# Fitting a nanobody to a DUF6916 protein

The target is a DUF6916 domain-containing protein from the Telluria group of bacteria. Its binding site combines exposed strands, a neighboring helix and nearby loops.

Target sequence, possibly a single domain: MSTVVSYFQARLGAEFLIAGSALSLVLTEVQPTANPCAFALTFQGPATPELEQQTIILERNGDDAIAIFIVPAGCNSAGMLYHAVFNN

Starting nanobody: EVQLLESGGGEVQPGGSLRLSCAASGFTFSRYYMSWYRQAPGKQREWVSTILPDGTTHYAESVKGRFTISRDNAKNTLYLQMSSLRAEDTAVYYCAKHDEEGGVVFLGSDAYWGQGTLVTVKP

Every structure and outcome here is computed by comparing predicted interfaces, rather than measured. Numbering is sequential along each chain, and residues belong to the nanobody unless marked as the target's.

Initially, the nanobody's CDR3 loop pairs its backbone with target Ala65 and Ala67, while Val104 and Phe106 reach toward the helix. Each mutant is built from and compared with the parent sequence, the best design so far.

## CDR3 along the target strand

Problem: What do Y59F in CDR2 and L107F and S109R in CDR3 do together?

Solution: The mutant is predicted to bind more tightly and becomes the parent sequence. Phe107 keeps leucine's contacts with target Ile57 and Ala65 and adds Ala67, while Phe59 and Arg109 only graze the target. Broader hydrophobic packing may outweigh the hydrogen bonds lost to target Asp64, though no swap is tested alone.

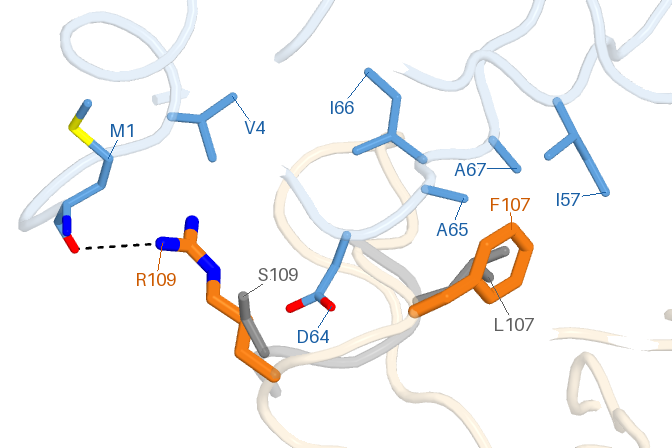
L107F and S109R near target Ile57, Asp64 and Ala67, with old side chains gray, new ones orange and target residues blue. Only one of the repeated predictions is pictured each time, with dashes for its possible hydrogen bonds; only those that persist from model to model count as bonds in the text.

Problem: How do F106P and G108A in CDR3 fare?

Solution: They are predicted to make the nanobody bind far more weakly, with no reliable placement. Phe106 rests against target Val4, Tyr7 and Ile66. Proline removes that aromatic ring and may distort the paired backbone, though Ala108 could contribute.

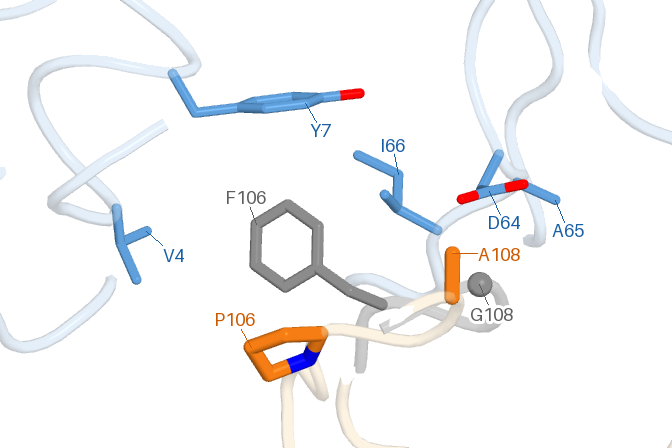
F106P and G108A overlaid on the earlier pose, near target Tyr7, Asp64 and Ile66.

Problem: What about introducing charges with Y33D in CDR1 and F106R?

Solution: This mutant is predicted to bind far more weakly and finds no dependable pose. Tyr33 covers target Ala67, so both swaps put charge where a ring meets nonpolar surface, probably a costly place to shed water.

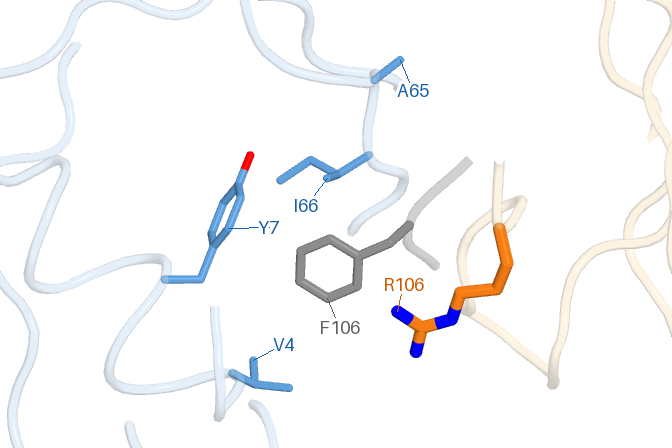
F106R overlaid on the earlier pose, near target Val4, Tyr7 and Ile66.

Problem: What follows from E101Y and G108K in CDR3?

Solution: The nanobody is predicted to bind far more tightly, and both swaps join the parent sequence. Lys108 packs against target Asp64, which glycine only brushed, and the backbone from Phe107 to Arg109 now hydrogen-bonds to that aspartate. Tyr101 gives up glutamate's packing against target Val4 and skims target Asn87. A more positive loop plausibly suits the acidic aspartate, but either swap could be responsible.

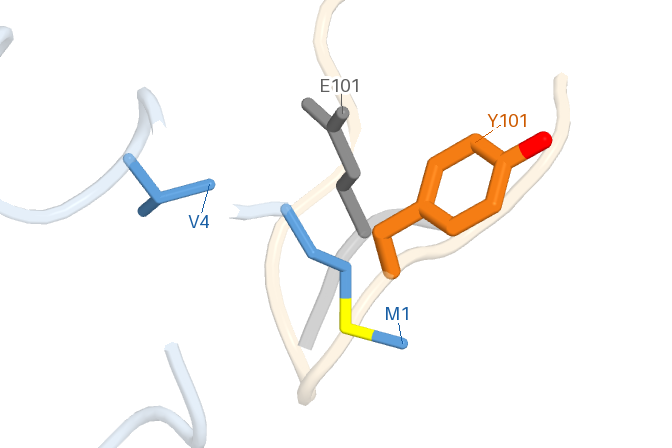
E101Y near target Met1 and Val4.

Problem: What if Y33F accompanies the reversals Y101E and K108G?

Solution: The result is predicted to bind far more weakly. Phe33 retains tyrosine's contacts with target Thr55 and Ala67, but the loop's backbone bonds to target Asp64 disappear. That points toward the reversals without clearing Y33F.

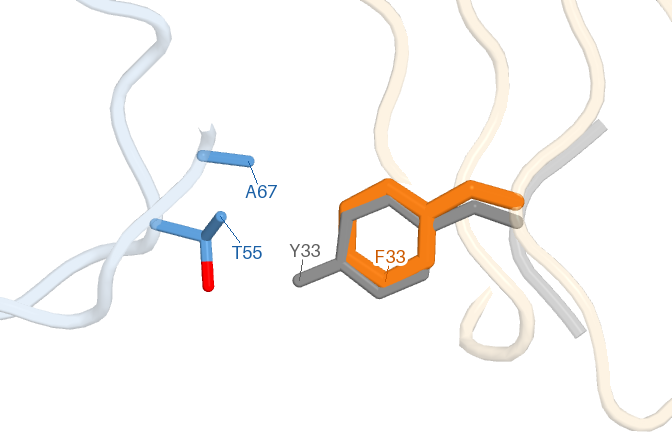
Y33F beside target Thr55 and Ala67.

Problem: How does T50I in CDR2 combine with F106H?

Solution: The pair is predicted to bind far more weakly, leaving the pose uncertain. Thr50 only brushes target Ile57, whereas Phe106 fits between helix and strand. Histidine's smaller, more polar ring may suit that space poorly.

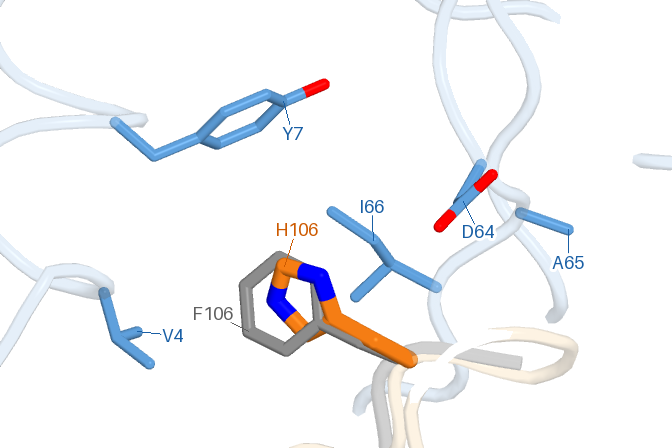
F106H near target Val4, Tyr7 and Ile66.

Problem: What happens with the neighboring swaps F107I and K108S?

Solution: This mutant is predicted to bind far more weakly. Ile107 loses phenylalanine's contact with target Ile66. Ser108 finds hydrogen bonds to the backbone of target Asp63 and Ala65, but these apparently cannot offset the losses, which include the loop's backbone bonds to target Asp64.

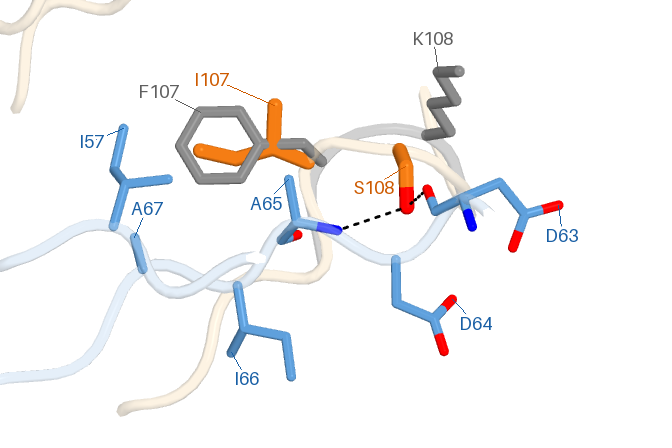
F107I and K108S near target Ile57, Asp63, Asp64 and Ile66.

## The target's tail and hydrophobic patch

Problem: What comes of larger side chains, F59W in CDR2 and G102Y in CDR3?

Solution: The design is predicted to bind more weakly. Tyr102 leans on target Asn88 but loses glycine's backbone bond to target Asn87. Trp59 makes no lasting contact, and framework Lys64 loses its hydrogen bond to target Gly20. Added bulk may disturb either edge.

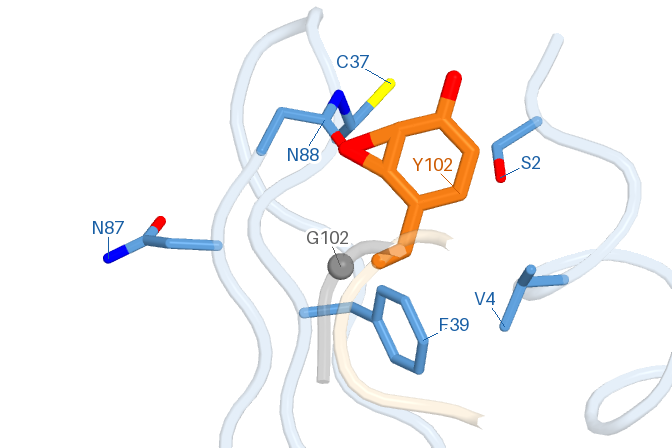
G102Y near target Asn87 and Asn88.

Problem: How do T50V, F106M and F107K fare?

Solution: Together they are predicted to bind far more weakly, with no convincing pose. Both central rings vanish, and lysine brings charge to the nonpolar surface around target Ile57 and Ala67. Either change could explain the loss, and Val50's share is unknown.

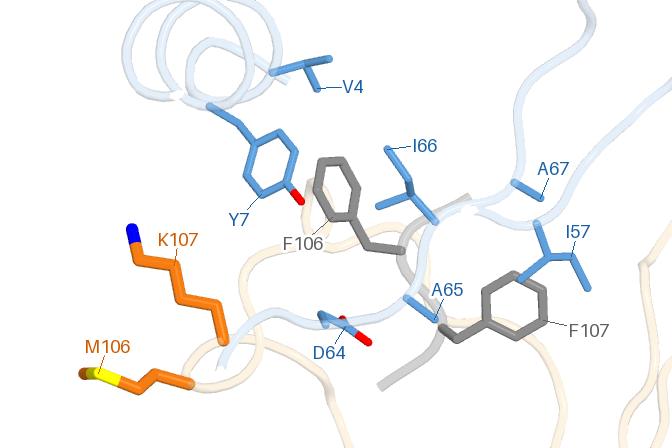
F107K and F106M overlaid on the earlier pose, near target Tyr7, Ile57 and Ile66.

Problem: What about F59L with G103T and V104A in CDR3?

Solution: This mutant is predicted to bind far more weakly and cannot be placed reliably. Val104 nestles among target Val4, Ile68 and Phe86, a hollow that alanine probably underfills. Phe59 and Gly103 make only glancing contacts, though threonine could restrict the loop.

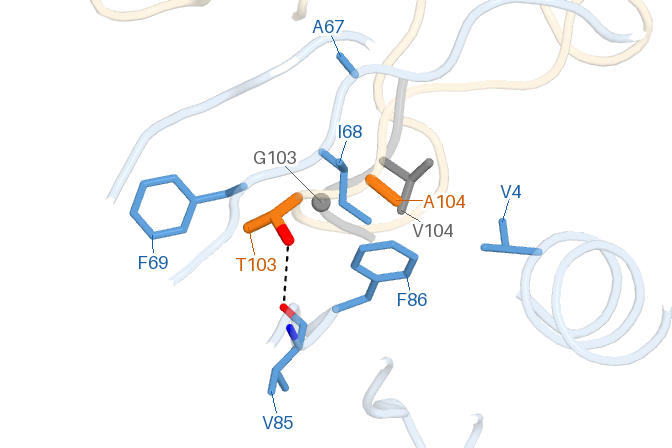
V104A and G103T near target Val4, Ile68 and Phe86.

## The aromatic contacts

Problem: What does Y33E do alone in CDR1?

Solution: The nanobody is predicted to bind far more weakly, without a trustworthy pose. This isolates position 33, where the ring lies against target Thr55 and Ala67. Glutamate likely fails because it replaces a broad packing surface with a charge that prefers water.

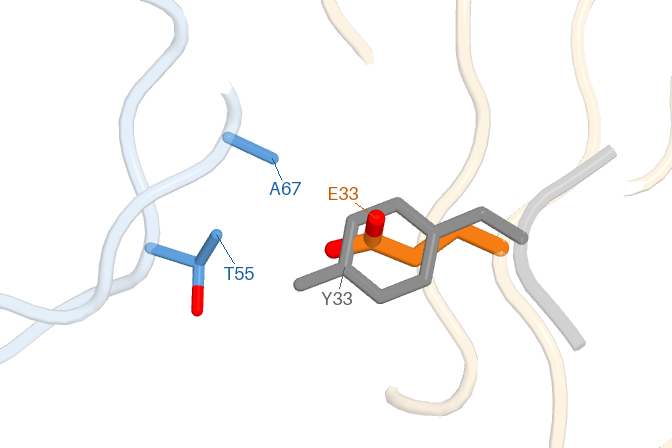
Y33E beside target Thr55 and Ala67.

Problem: And F106Y alone in CDR3?

Solution: It is predicted to bind far more weakly. Tyrosine still meets target Val4, Tyr7 and Ile66, although Tyr33 loses its packing against target Thr55. The contacts hardly explain so large a drop; perhaps the added hydroxyl is costly to bury.

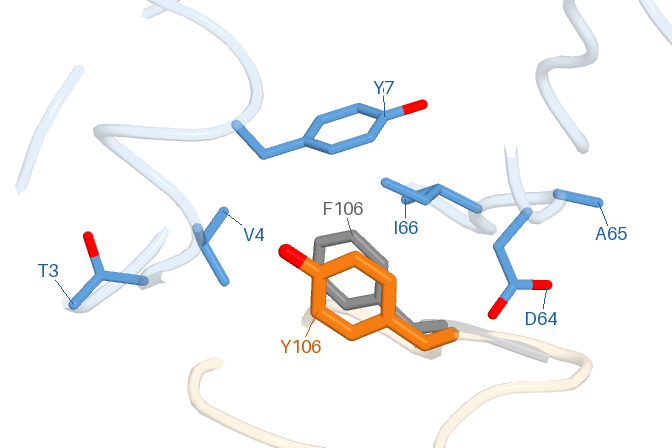
F106Y among target Val4, Tyr7 and Ile66.

## The acidic edge and outlying positions

Problem: Where do F59L, Y101A and K108V lead?

Solution: The mutant is predicted to bind far more weakly, and its pose is unresolved. Phe59 and Tyr101 touch the target lightly, making Lys108 the likelier loss. Branched, uncharged valine may fit poorly beside target Asp64.

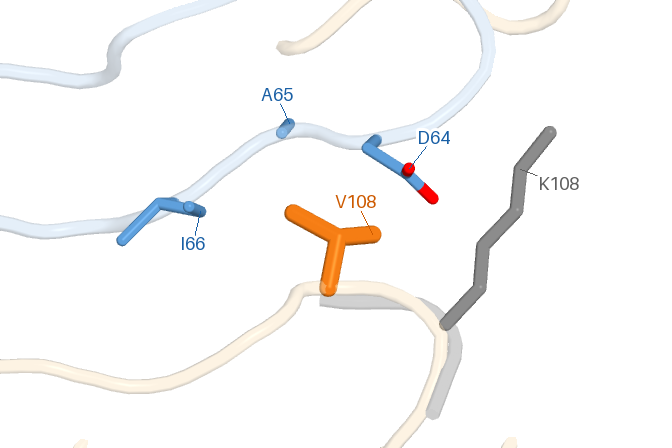
K108V near target Asp64, Ala65 and Ile66.

Problem: What does reversing a CDR1 charge with R31D do?

Solution: The mutant is predicted to bind about as tightly, and the parent sequence stays. Neither residue holds a lasting contact with the target, which likely explains the indifference.

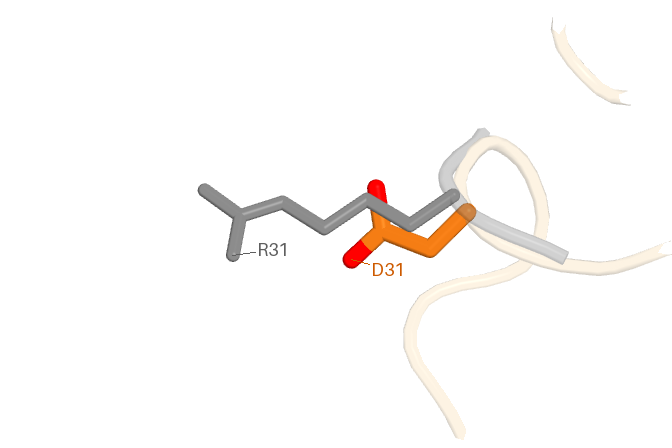
R31D, with no target residue close enough to draw.

Problem: How does CDR3 respond to Y101I, F107I and R109G?

Solution: This version is predicted to bind far more weakly, with no settled pose. Isoleucine may cover the target strands less fully than Phe107, while glycine could loosen the backbone that bonds to target Asp64. Their effects cannot be separated from that of replacing the lightly engaged Tyr101.

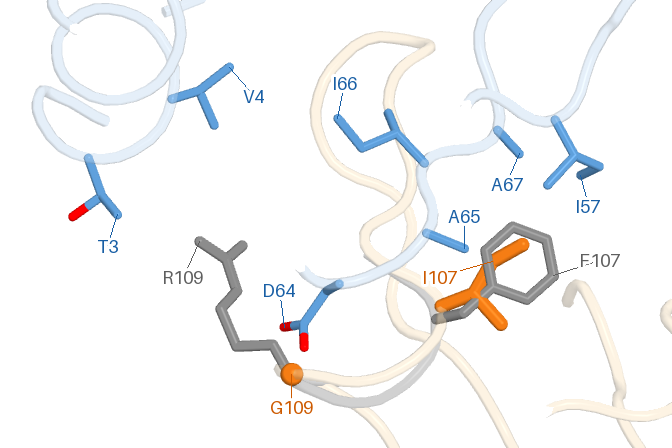
F107I and R109G near target Ile57, Asp64 and Ala67.

Problem: What about lengthening a CDR3 side chain with D99E?

Solution: The mutant is predicted to bind more tightly and becomes the parent sequence. Neither acid steadily contacts the target, yet Val104 gains packing against target Ile66, and Arg109 hydrogen-bonds to the backbone of target Ser2. The benefit seems indirect, perhaps through the loop's shape.

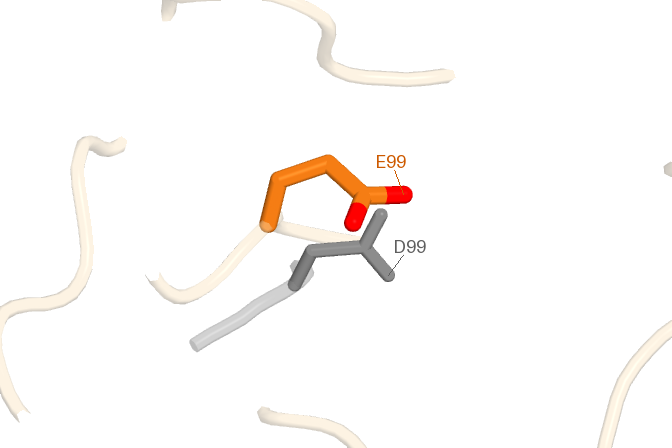
D99E, with no target residue close enough to draw.

## Across the strand face

Problem: What do Y101L, F107H and K108I do in CDR3?

Solution: The design is predicted to bind far more weakly and lacks a reliable pose. Histidine adds polarity over target Ile57, while isoleucine removes the positive charge beside target Asp64. Both are plausible mismatches, and losing Tyr101's light contacts may also matter.

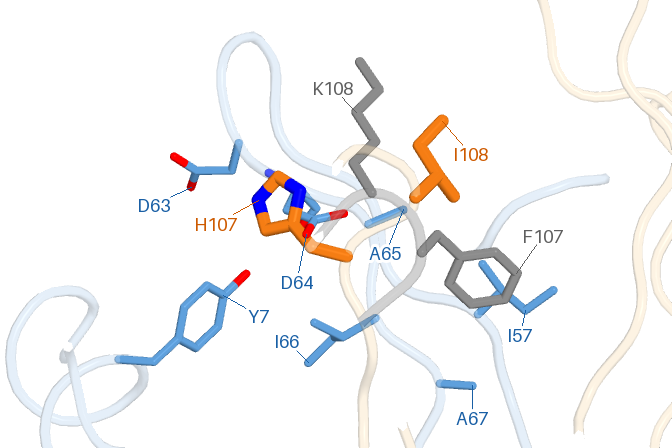
F107H and K108I overlaid on the earlier pose, near target Ile57, Asp64 and Ala67.

Problem: How do L52N and F59E in CDR2 combine with V105F in CDR3?

Solution: This mutant is predicted to bind far more weakly, with its placement uncertain. Leu52 packs against target Thr55, Phe59 skims target Gly20, and Val105 pairs its backbone with target Ala67. A more polar CDR2 or a crowded strand pairing could be responsible.

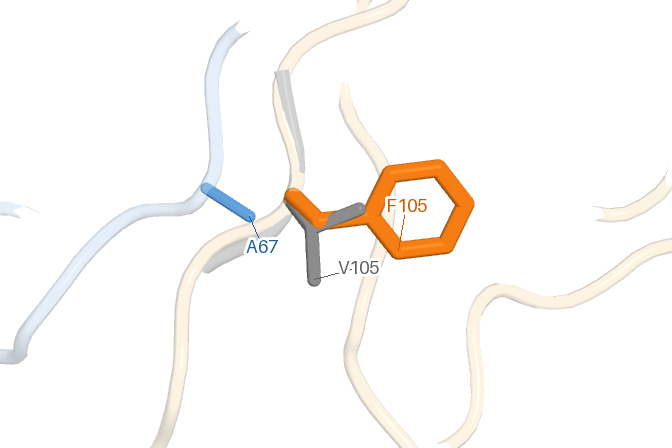
V105F beside target Ala67.

Problem: What if L52N comes with Y101R and G103N instead?

Solution: The nanobody is predicted to bind far more weakly. Asn52 only grazes target Thr55, where leucine packed, while Arg101 and Asn103 brush more of the target without gripping it. Val105 gains packing against target Ala67, but the loss of leucine's contact or glycine's flexibility may outweigh that.

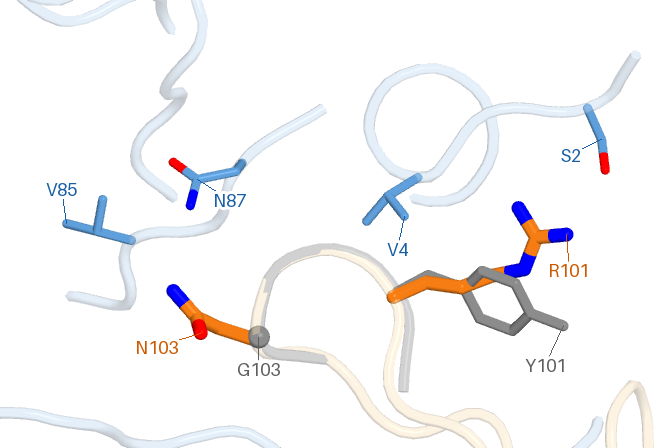
G103N and Y101R near target Ser2, Val4, Val85 and Asn87.

## The whole interface

The best design carries Y59F, D99E, E101Y, L107F, G108K and S109R. It has a confidently modelled interface and is predicted to bind far more tightly than the starting nanobody.

Final sequence: EVQLLESGGGEVQPGGSLRLSCAASGFTFSRYYMSWYRQAPGKQREWVSTILPDGTTHFAESVKGRFTISRDNAKNTLYLQMSSLRAEDTAVYYCAKHEEYGGVVFFKRDAYWGQGTLVTVKP

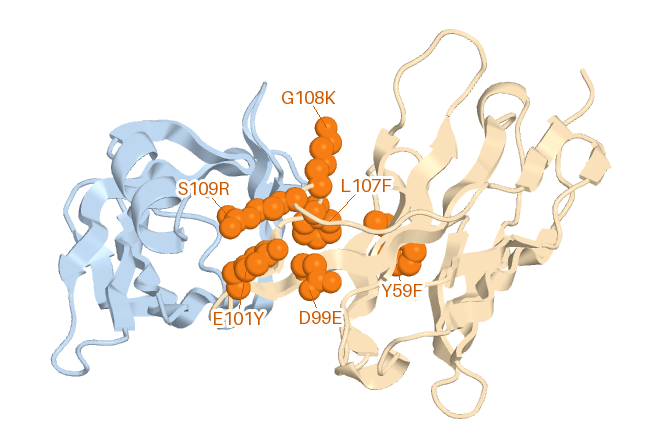
The final complex, with the target pale blue, the nanobody pale orange and side chains that differ from the start as orange spheres.

The predictions favor a CDR3 that pairs its backbone with target Ala65 and Ala67 and covers the surrounding nonpolar surface with Val104, Phe106 and Phe107. Position 106 appears especially selective, since even tyrosine fares poorly. Alongside, an aromatic residue at 33 and hydrophobic Leu52 cover the patch around target Thr55, while Trp47 and His58, never varied, rest on target Ile57.

At the edges, the predictions favor Lys108 together with Tyr101, a backbone able to bond to target Asp64, and glutamate at 99. They argue against charged or polar replacements in the hydrophobic center and, less certainly because those swaps came in groups, against shrinking Val104 or enlarging Gly102 and Gly103.